# Substitutions in a minibinder against a bacterial glycerol-3-phosphate dehydrogenase C-terminal domain-containing protein

Target sequence: ASKYGSNVDELFNIAQTAQYHTSKLPLEIYVELIYGIQQEMVFKPTDFLVRRSGKLYFNIDDVLQYKDAVIDVLADMLQYSEGQKQAYTDEVNKAIDEAQSGNNQPAVKQ

Starting binder sequence: NNPPAGGVSREEFMRALRKVAKSRLRRMKEAERQGDPEEAERNRRAYDDIMEVLEEEEAALAQ

The predicted pose of the binder on its target:
Amino acid sequence: ASKYGSNVDELFNIAQTAQYHTSKLPLEIYVELIYGIQQEMVFKPTDFLVRRSGKLYFNIDDVLQYKDAVIDVLADMLQYSEGQKQAYTDEVNKAIDEAQSGNNQPAVKQ
Amino acid sequence: NNPPAGGVSREEFMRALRKVAKSRLRRMKEAERQGDPEEAERNRRAYDDIMEVLEEEEAALAQ
């Protein structure tokens, strides 16, 4: 079977899915999430929302606003069990708490 | 197109890709300042991939 020559058609087709529209994510966040899954080995929500450097992917307000939607998209696309979904949700909330709780405020803007 | 569940227009898709490219370029530069070459390379690669997509879309529109 031949491959298509670019990721353009795949990303565009994924943006046409009902999953995008029910996700309630801004299109640019949804596109970046799909790119991360396909090209950057994003598997857990923290792989997308929280960097290993301690920097959040977005500012804290956006993370809080969109984290549940990101988790739901990943759970559906990667077929999380209910146990996985809960554990990964707990990891996100712990990472957010650590980012907010007196260790520091986000030290890096941009 | 169904408005509530209708597809994303190609213009909207292109605008989203440009936003992602700008974000990835910014993150690449930030990673360079922080001395994290693996993160910088990852963001540079995403930027390059997305710019290639944008160029292909522009070529398709010229058809």

All structures and effects on binding are computed, and none has been tested experimentally.

## Gly7 to Ala

Binder Gly7, in the N-terminal loop, grazes target Gln16 and His21. The predicted effect of alanine on binding, relative to the template (the best design so far), is essentially nil. Ala7 brushes only Gln16, suggesting a peripheral position. The template is unchanged.

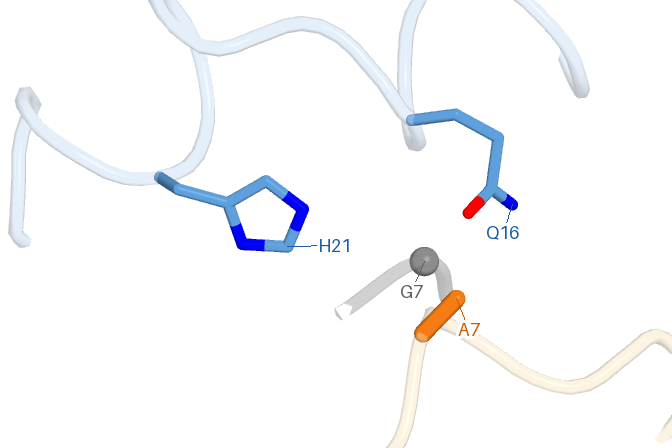
Gly7 to Ala near target Gln16 and His21, with the old side chain gray, the new one orange and target residues blue. Only one of the repeated predictions is pictured each time, with dashes for its possible hydrogen bonds; the text follows the consensus of the predictions, so the two can differ.

## Leu17 to Glu, Arg24 to Ala and Glu39 to Leu

In binder helix 1, Leu17 skims target Val31 and Arg24 forms salt bridges with target Glu32 and Glu40; in helix 2, Glu39 pairs with target Arg51. This variant is predicted to bind more weakly than the template and is discarded. The pose shifts, Glu17 meets target Leu11, and the salt bridges vanish. Lost charge pairing may contribute, but no substitution is isolated.

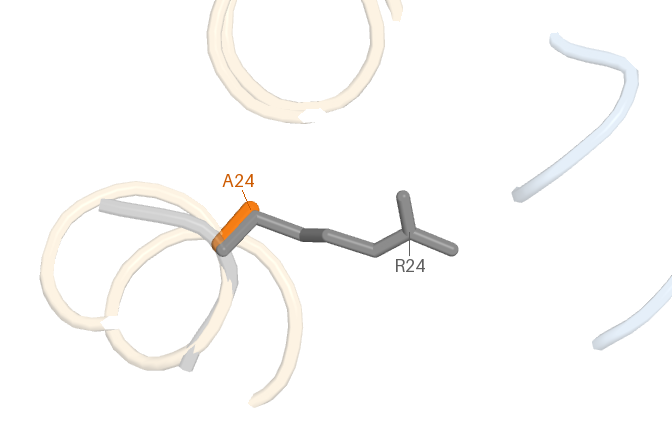
Arg24 to Ala, with the old binder laid onto the new pose and no target residue close enough to draw.

## Ala46 to Trp

Binder Ala46, in helix 2, rests against target Tyr35. Tryptophan leaves a weaker predicted binder and is not kept. It also reaches target Glu32 and Glu40, but the pose shifts and binder Asp49 loses its packing against Tyr35. The indole is probably too bulky.

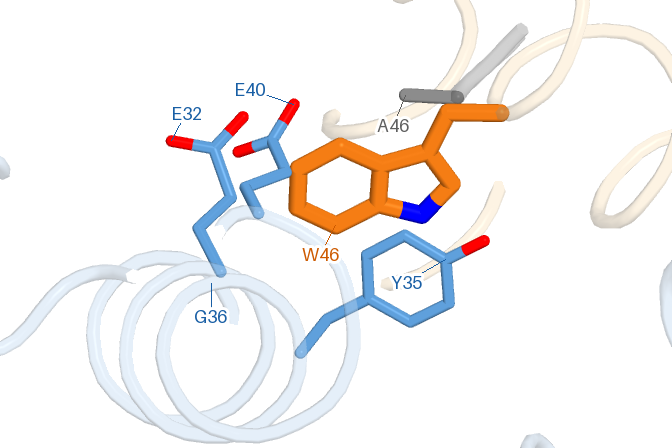
Ala46 to Trp with target Glu32, Tyr35, Gly36 and Glu40.

## Val20 to Leu

Binder Val20, in helix 1, lies against target Glu28 and Glu32. Modeling leucine suggests poorer binding, so valine stays. Leu20 trades Glu28 for target Val31, while binder Arg27 loses its hydrogen bond to the target Tyr57 backbone. The longer side chain may disturb the helix's seating.

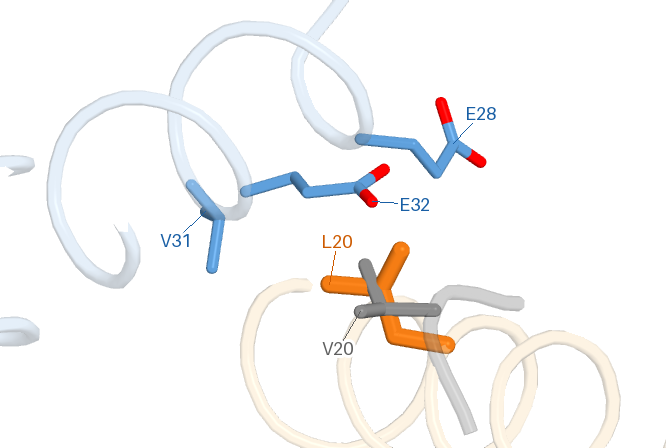
Val20 to Leu with target Glu28, Val31 and Glu32.

## Val20 to Glu

The same binder valine, between target Glu28 and Glu32, becomes acidic. With glutamate in place, predicted binding is greatly reduced, and the variant is dropped. No reliable binding arrangement emerges, plausibly because the new carboxylate repels those of the target.

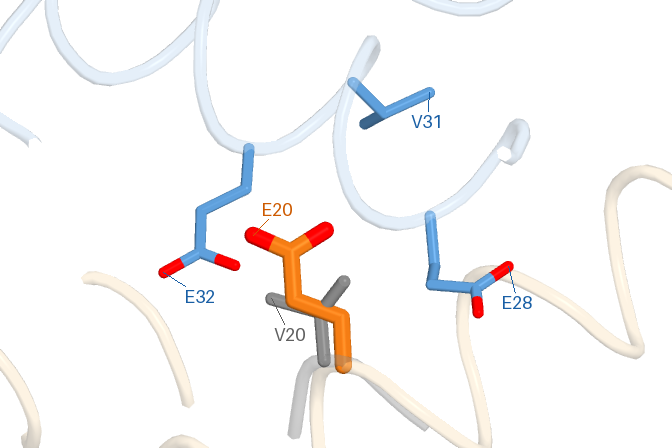
Val20 to Glu with target Glu28, Val31 and Glu32.

## Arg26 to Asn

Binder Arg26, in helix 1, has no persistent target partner. Asparagine does essentially nothing to predicted binding, and the template stands. Asn26 is equally uninvolved. Binder Glu39 gains a hydrogen bond to target Tyr57 while binder Gly6 and Arg27 lose hydrogen bonds, changes that may offset each other.

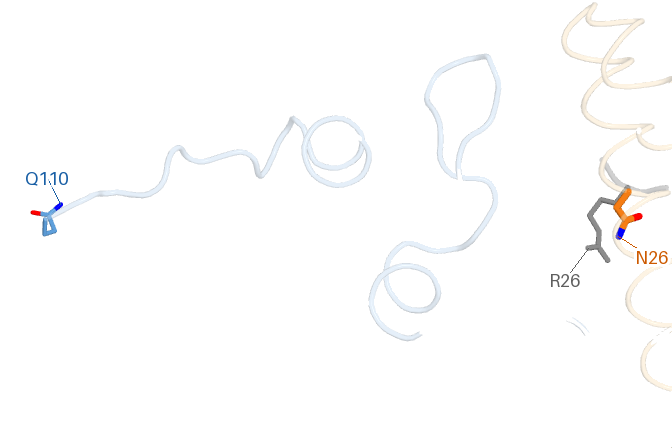
Arg26 to Asn with target Gln110.

## Arg27 to Val

Binder Arg27, in helix 1, lies along target Tyr57 and hydrogen bonds to its backbone. The valine variant is expected to bind more weakly and is set aside. The pose shifts, and Val27 only skirts target Arg52, Ser53 and Gly54. Valine apparently lacks the reach and donor groups this loop calls for.

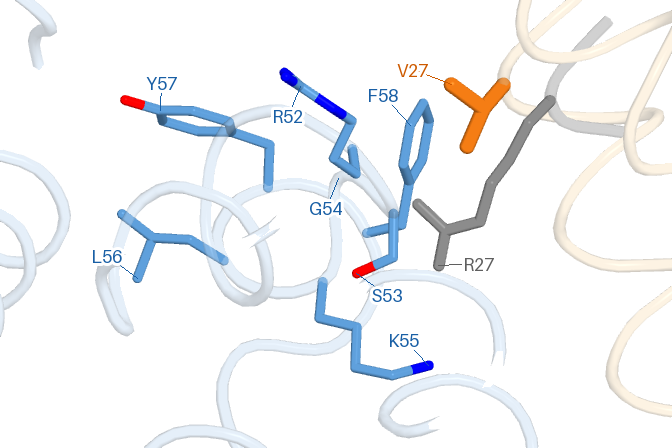
Arg27 to Val beside the target segment from Arg52 to Phe58.

## Glu56 to Arg

Binder Glu56, in helix 2, makes glancing contact with target Val8. Arginine yields a stronger predicted binder, which becomes the template. Arg56 settles against Val8 and forms a salt bridge with target Asp9. The charge reversal likely turns an unfavorable acidic neighbor into a partner.

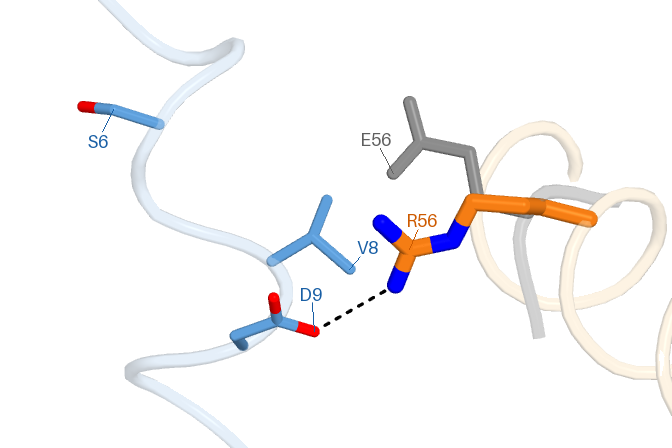
Glu56 to Arg with target Ser6, Val8 and Asp9.

## Arg26 to Lys, Glu38 to Asp and Val53 to Ala

Binder Arg26 has no lasting contact; in helix 2, Glu38 pairs with target Arg52 and Val53 meets target Val8. Modeling these substitutions suggests poorer binding, and none is retained. Lys26 stays free and Ala53 still meets Val8, but the shorter Asp38 loses the salt bridge, and binder Arg27 loses its bond to the target Tyr57 backbone. The individual effects cannot be separated.

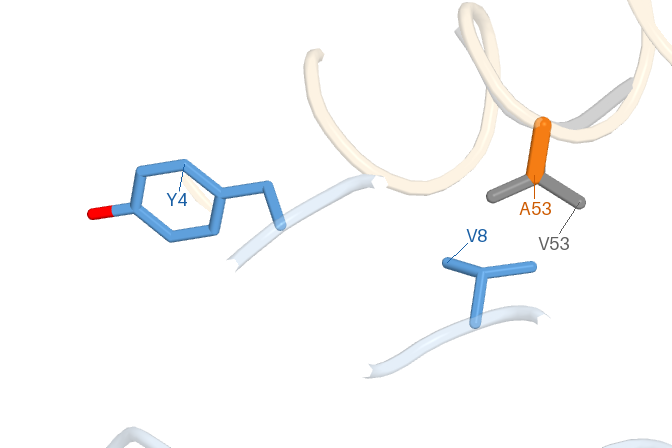
Val53 to Ala with target Tyr4 and Val8.

## Val53 to Gly

Binder Val53, which contacts target Val8, loses its side chain. With glycine in place, binding is predicted to be enhanced, and this variant becomes the template. Gly53 hardly reaches Val8, but binder Arg10 gains a salt bridge to target Asp9, and binder Phe13 and Ala16 gain target Ala15 and Val31, respectively. Other contacts lapse, including that of Ala16 with target Glu28. Removing bulk may let helix 1 settle more favorably.

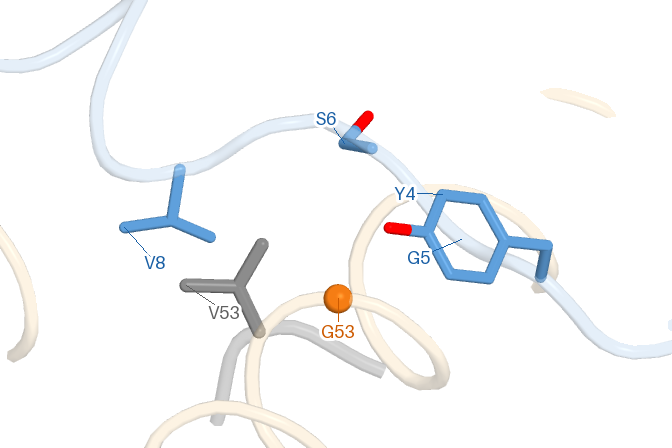
Val53 to Gly with target Tyr4, Gly5, Ser6 and Val8.

## Pro37 to Thr

Binder Pro37, in helix 2, does not consistently contact the target. Threonine makes essentially no difference to predicted binding and is not adopted. Thr37 also stays clear of the interface, which probably explains the tolerance.

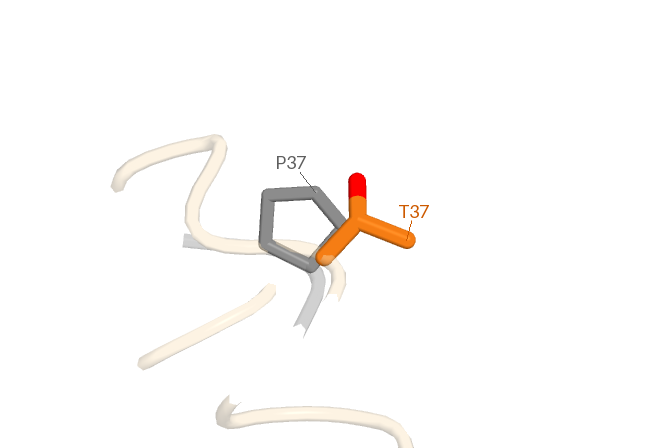
Pro37 to Thr, with no target residue close enough to draw.

## Leu17 to Arg

Binder Leu17 now sits against target Val31. The arginine variant is predicted to bind far more weakly and is rejected. Arg17 only grazes target Leu11 and Val31, and binder Phe13, Ala16 and Val20 all lose Val31. A charged group seems to disrupt this hydrophobic cluster.

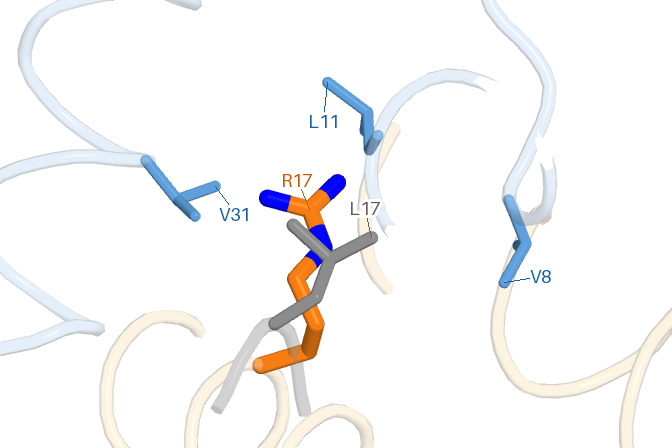
Leu17 to Arg with target Val8, Leu11 and Val31.

## Ser9 to Leu, Arg10 to Met and Leu17 to Ile

Binder Ser9, in the loop, brushes target Phe12; Arg10 contacts Phe12 and pairs with target Asp9; Leu17 contacts target Val31. The substitutions leave a much weaker predicted binder, so the template stays. Leu9 remains marginal, Met10 keeps Phe12 without the salt bridge, and Ile17 keeps Val31, although binder Ala16 loses it. Lost charge pairing and altered packing could both contribute.

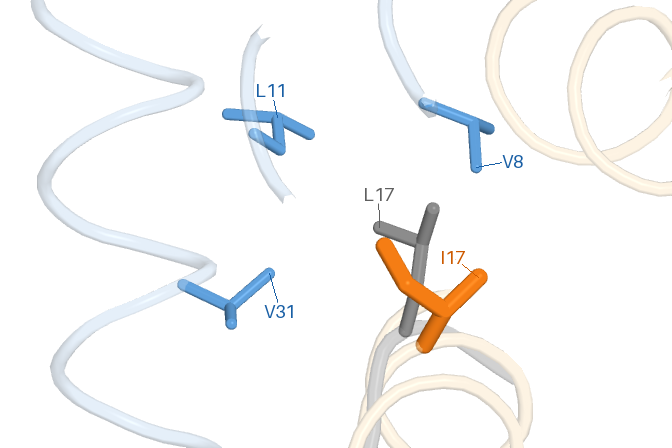
Leu17 to Ile with target Val8, Leu11 and Val31.

## Glu11 to Ser, Met28 to Tyr and Leu61 to Ala

Binder Glu11 and Met28, in helix 1, and Leu61, in helix 2, lack stable target contacts. Modeling suggests better binding, and all three substitutions enter the template. The new residues do not engage the target either, so contacts leave the gain unexplained, and no single substitution can be credited.

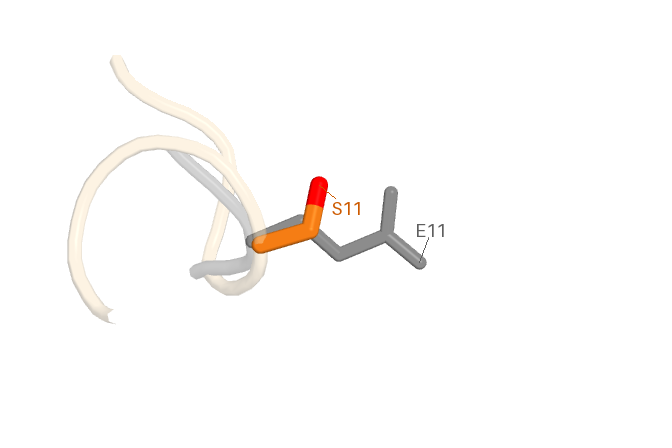
Glu11 to Ser, with no target residue close enough to draw.

## Leu17 to Ile

In this template, binder Leu17 spans target Val8 and Val31. With isoleucine alone, predicted binding is greatly reduced, and leucine stays. Ile17 keeps Val31 but loses Val8. Since the residues are isomers, shape probably matters here as well as hydrophobicity. This substitution may also have contributed to the earlier loss when combined with Leu9 and Met10.

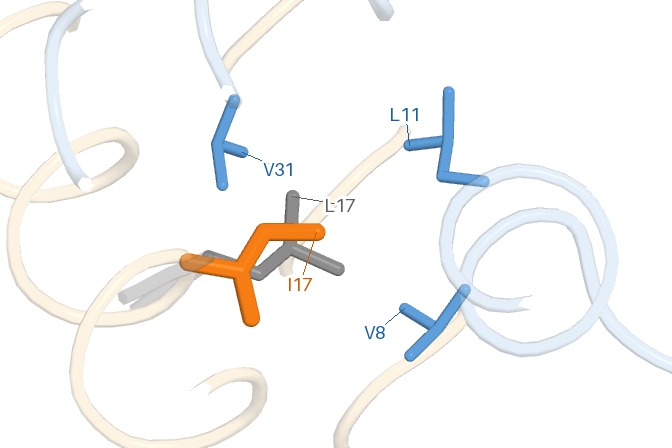
Leu17 to Ile with target Val8, Leu11 and Val31.

## Lys22 to Met, Ile50 to Leu and Glu52 to Arg

Binder Lys22, in helix 1, has no regular partner; in helix 2, Ile50 contacts target Tyr35 and Glu52 hydrogen bonds to the target Gly5 backbone. Together the substitutions reduce predicted binding and are discarded. Met22 remains free and Leu50 keeps Tyr35, but Arg52 merely brushes target Tyr4, and binder Ala16 loses target Val31. The missing hydrogen bond is one possible cause.

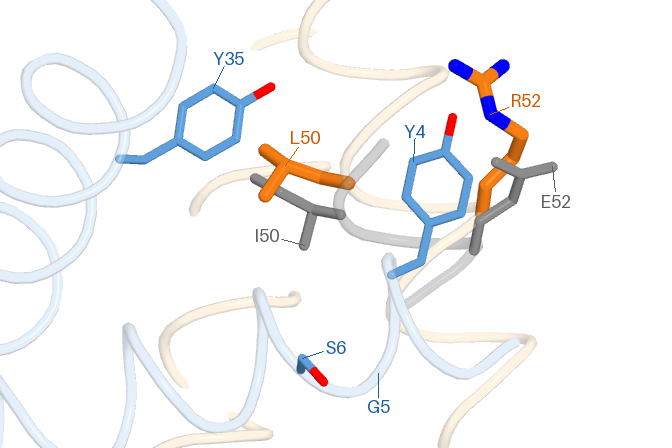
Ile50 to Leu and Glu52 to Arg with target Tyr4, Gly5, Ser6 and Tyr35.

## Ala46 to Thr

Binder Ala46 still rests against target Tyr35. The threonine variant is expected to bind more weakly and is not kept. Thr46 retains Tyr35 and hydrogen bonds to target Glu40, but binder Glu57 loses target Val8. As with tryptophan, added bulk may displace helix 2.

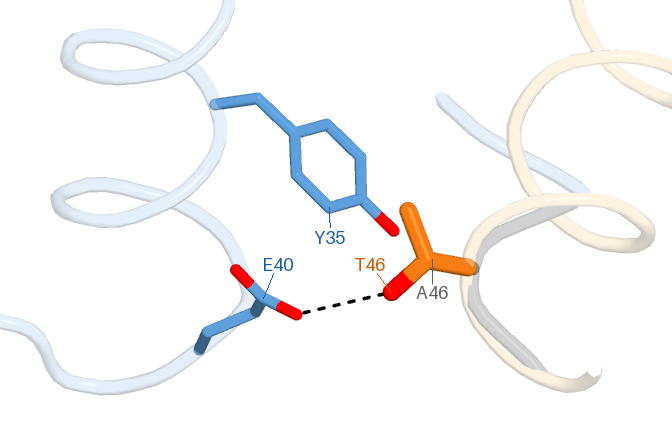
Ala46 to Thr with target Tyr35 and Glu40.

## The final design

The best design carries Glu11 to Ser, Met28 to Tyr, Val53 to Gly, Glu56 to Arg and Leu61 to Ala. Its interface is modeled with confidence, and it is predicted to bind far better than the starting binder.

Final sequence: NNPPAGGVSRSEFMRALRKVAKSRLRRYKEAERQGDPEEAERNRRAYDDIMEGLEREEAAAAQ

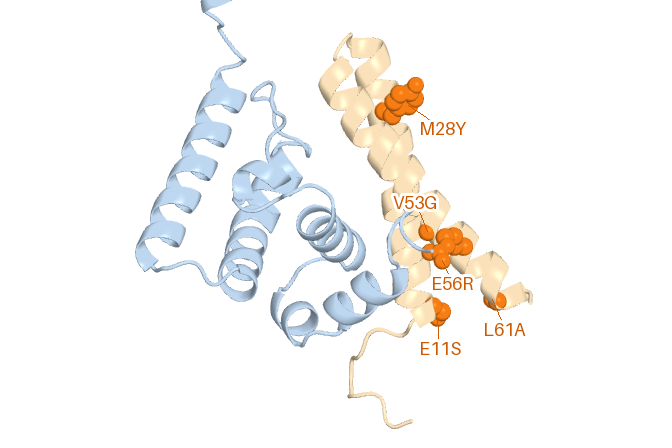
The final complex, with the target pale blue, the binder pale orange and side chains differing from the start as orange spheres.

## What the target favors

The predictions favor a closely fitted hydrophobic center, with binder Phe13, Ala16, Leu17 and Val20 gathered around target Val31. Position 17 prefers leucine to arginine or isoleucine, and position 20 prefers valine to leucine and especially glutamate. On helix 2, small residues fare best: alanine at 46, against target Tyr35, and glycine at 53, near target Val8.

Around this center, the models favor complementary polar groups. Binder Arg24 pairs with target Glu32 and Glu40, binder Arg27 bonds to target Tyr57, binder Glu39 pairs with target Arg51, and binder Asp49 and Glu52 bond to the target's N-terminal loop. Positive charge suits target Asp9: arginine at 56 improves predicted binding, although Arg10 supplies that salt bridge in the final model. The predictions argue against charge in the hydrophobic center, shortening Arg27 to valine, and enlarging Ala46, even when doing so adds contacts.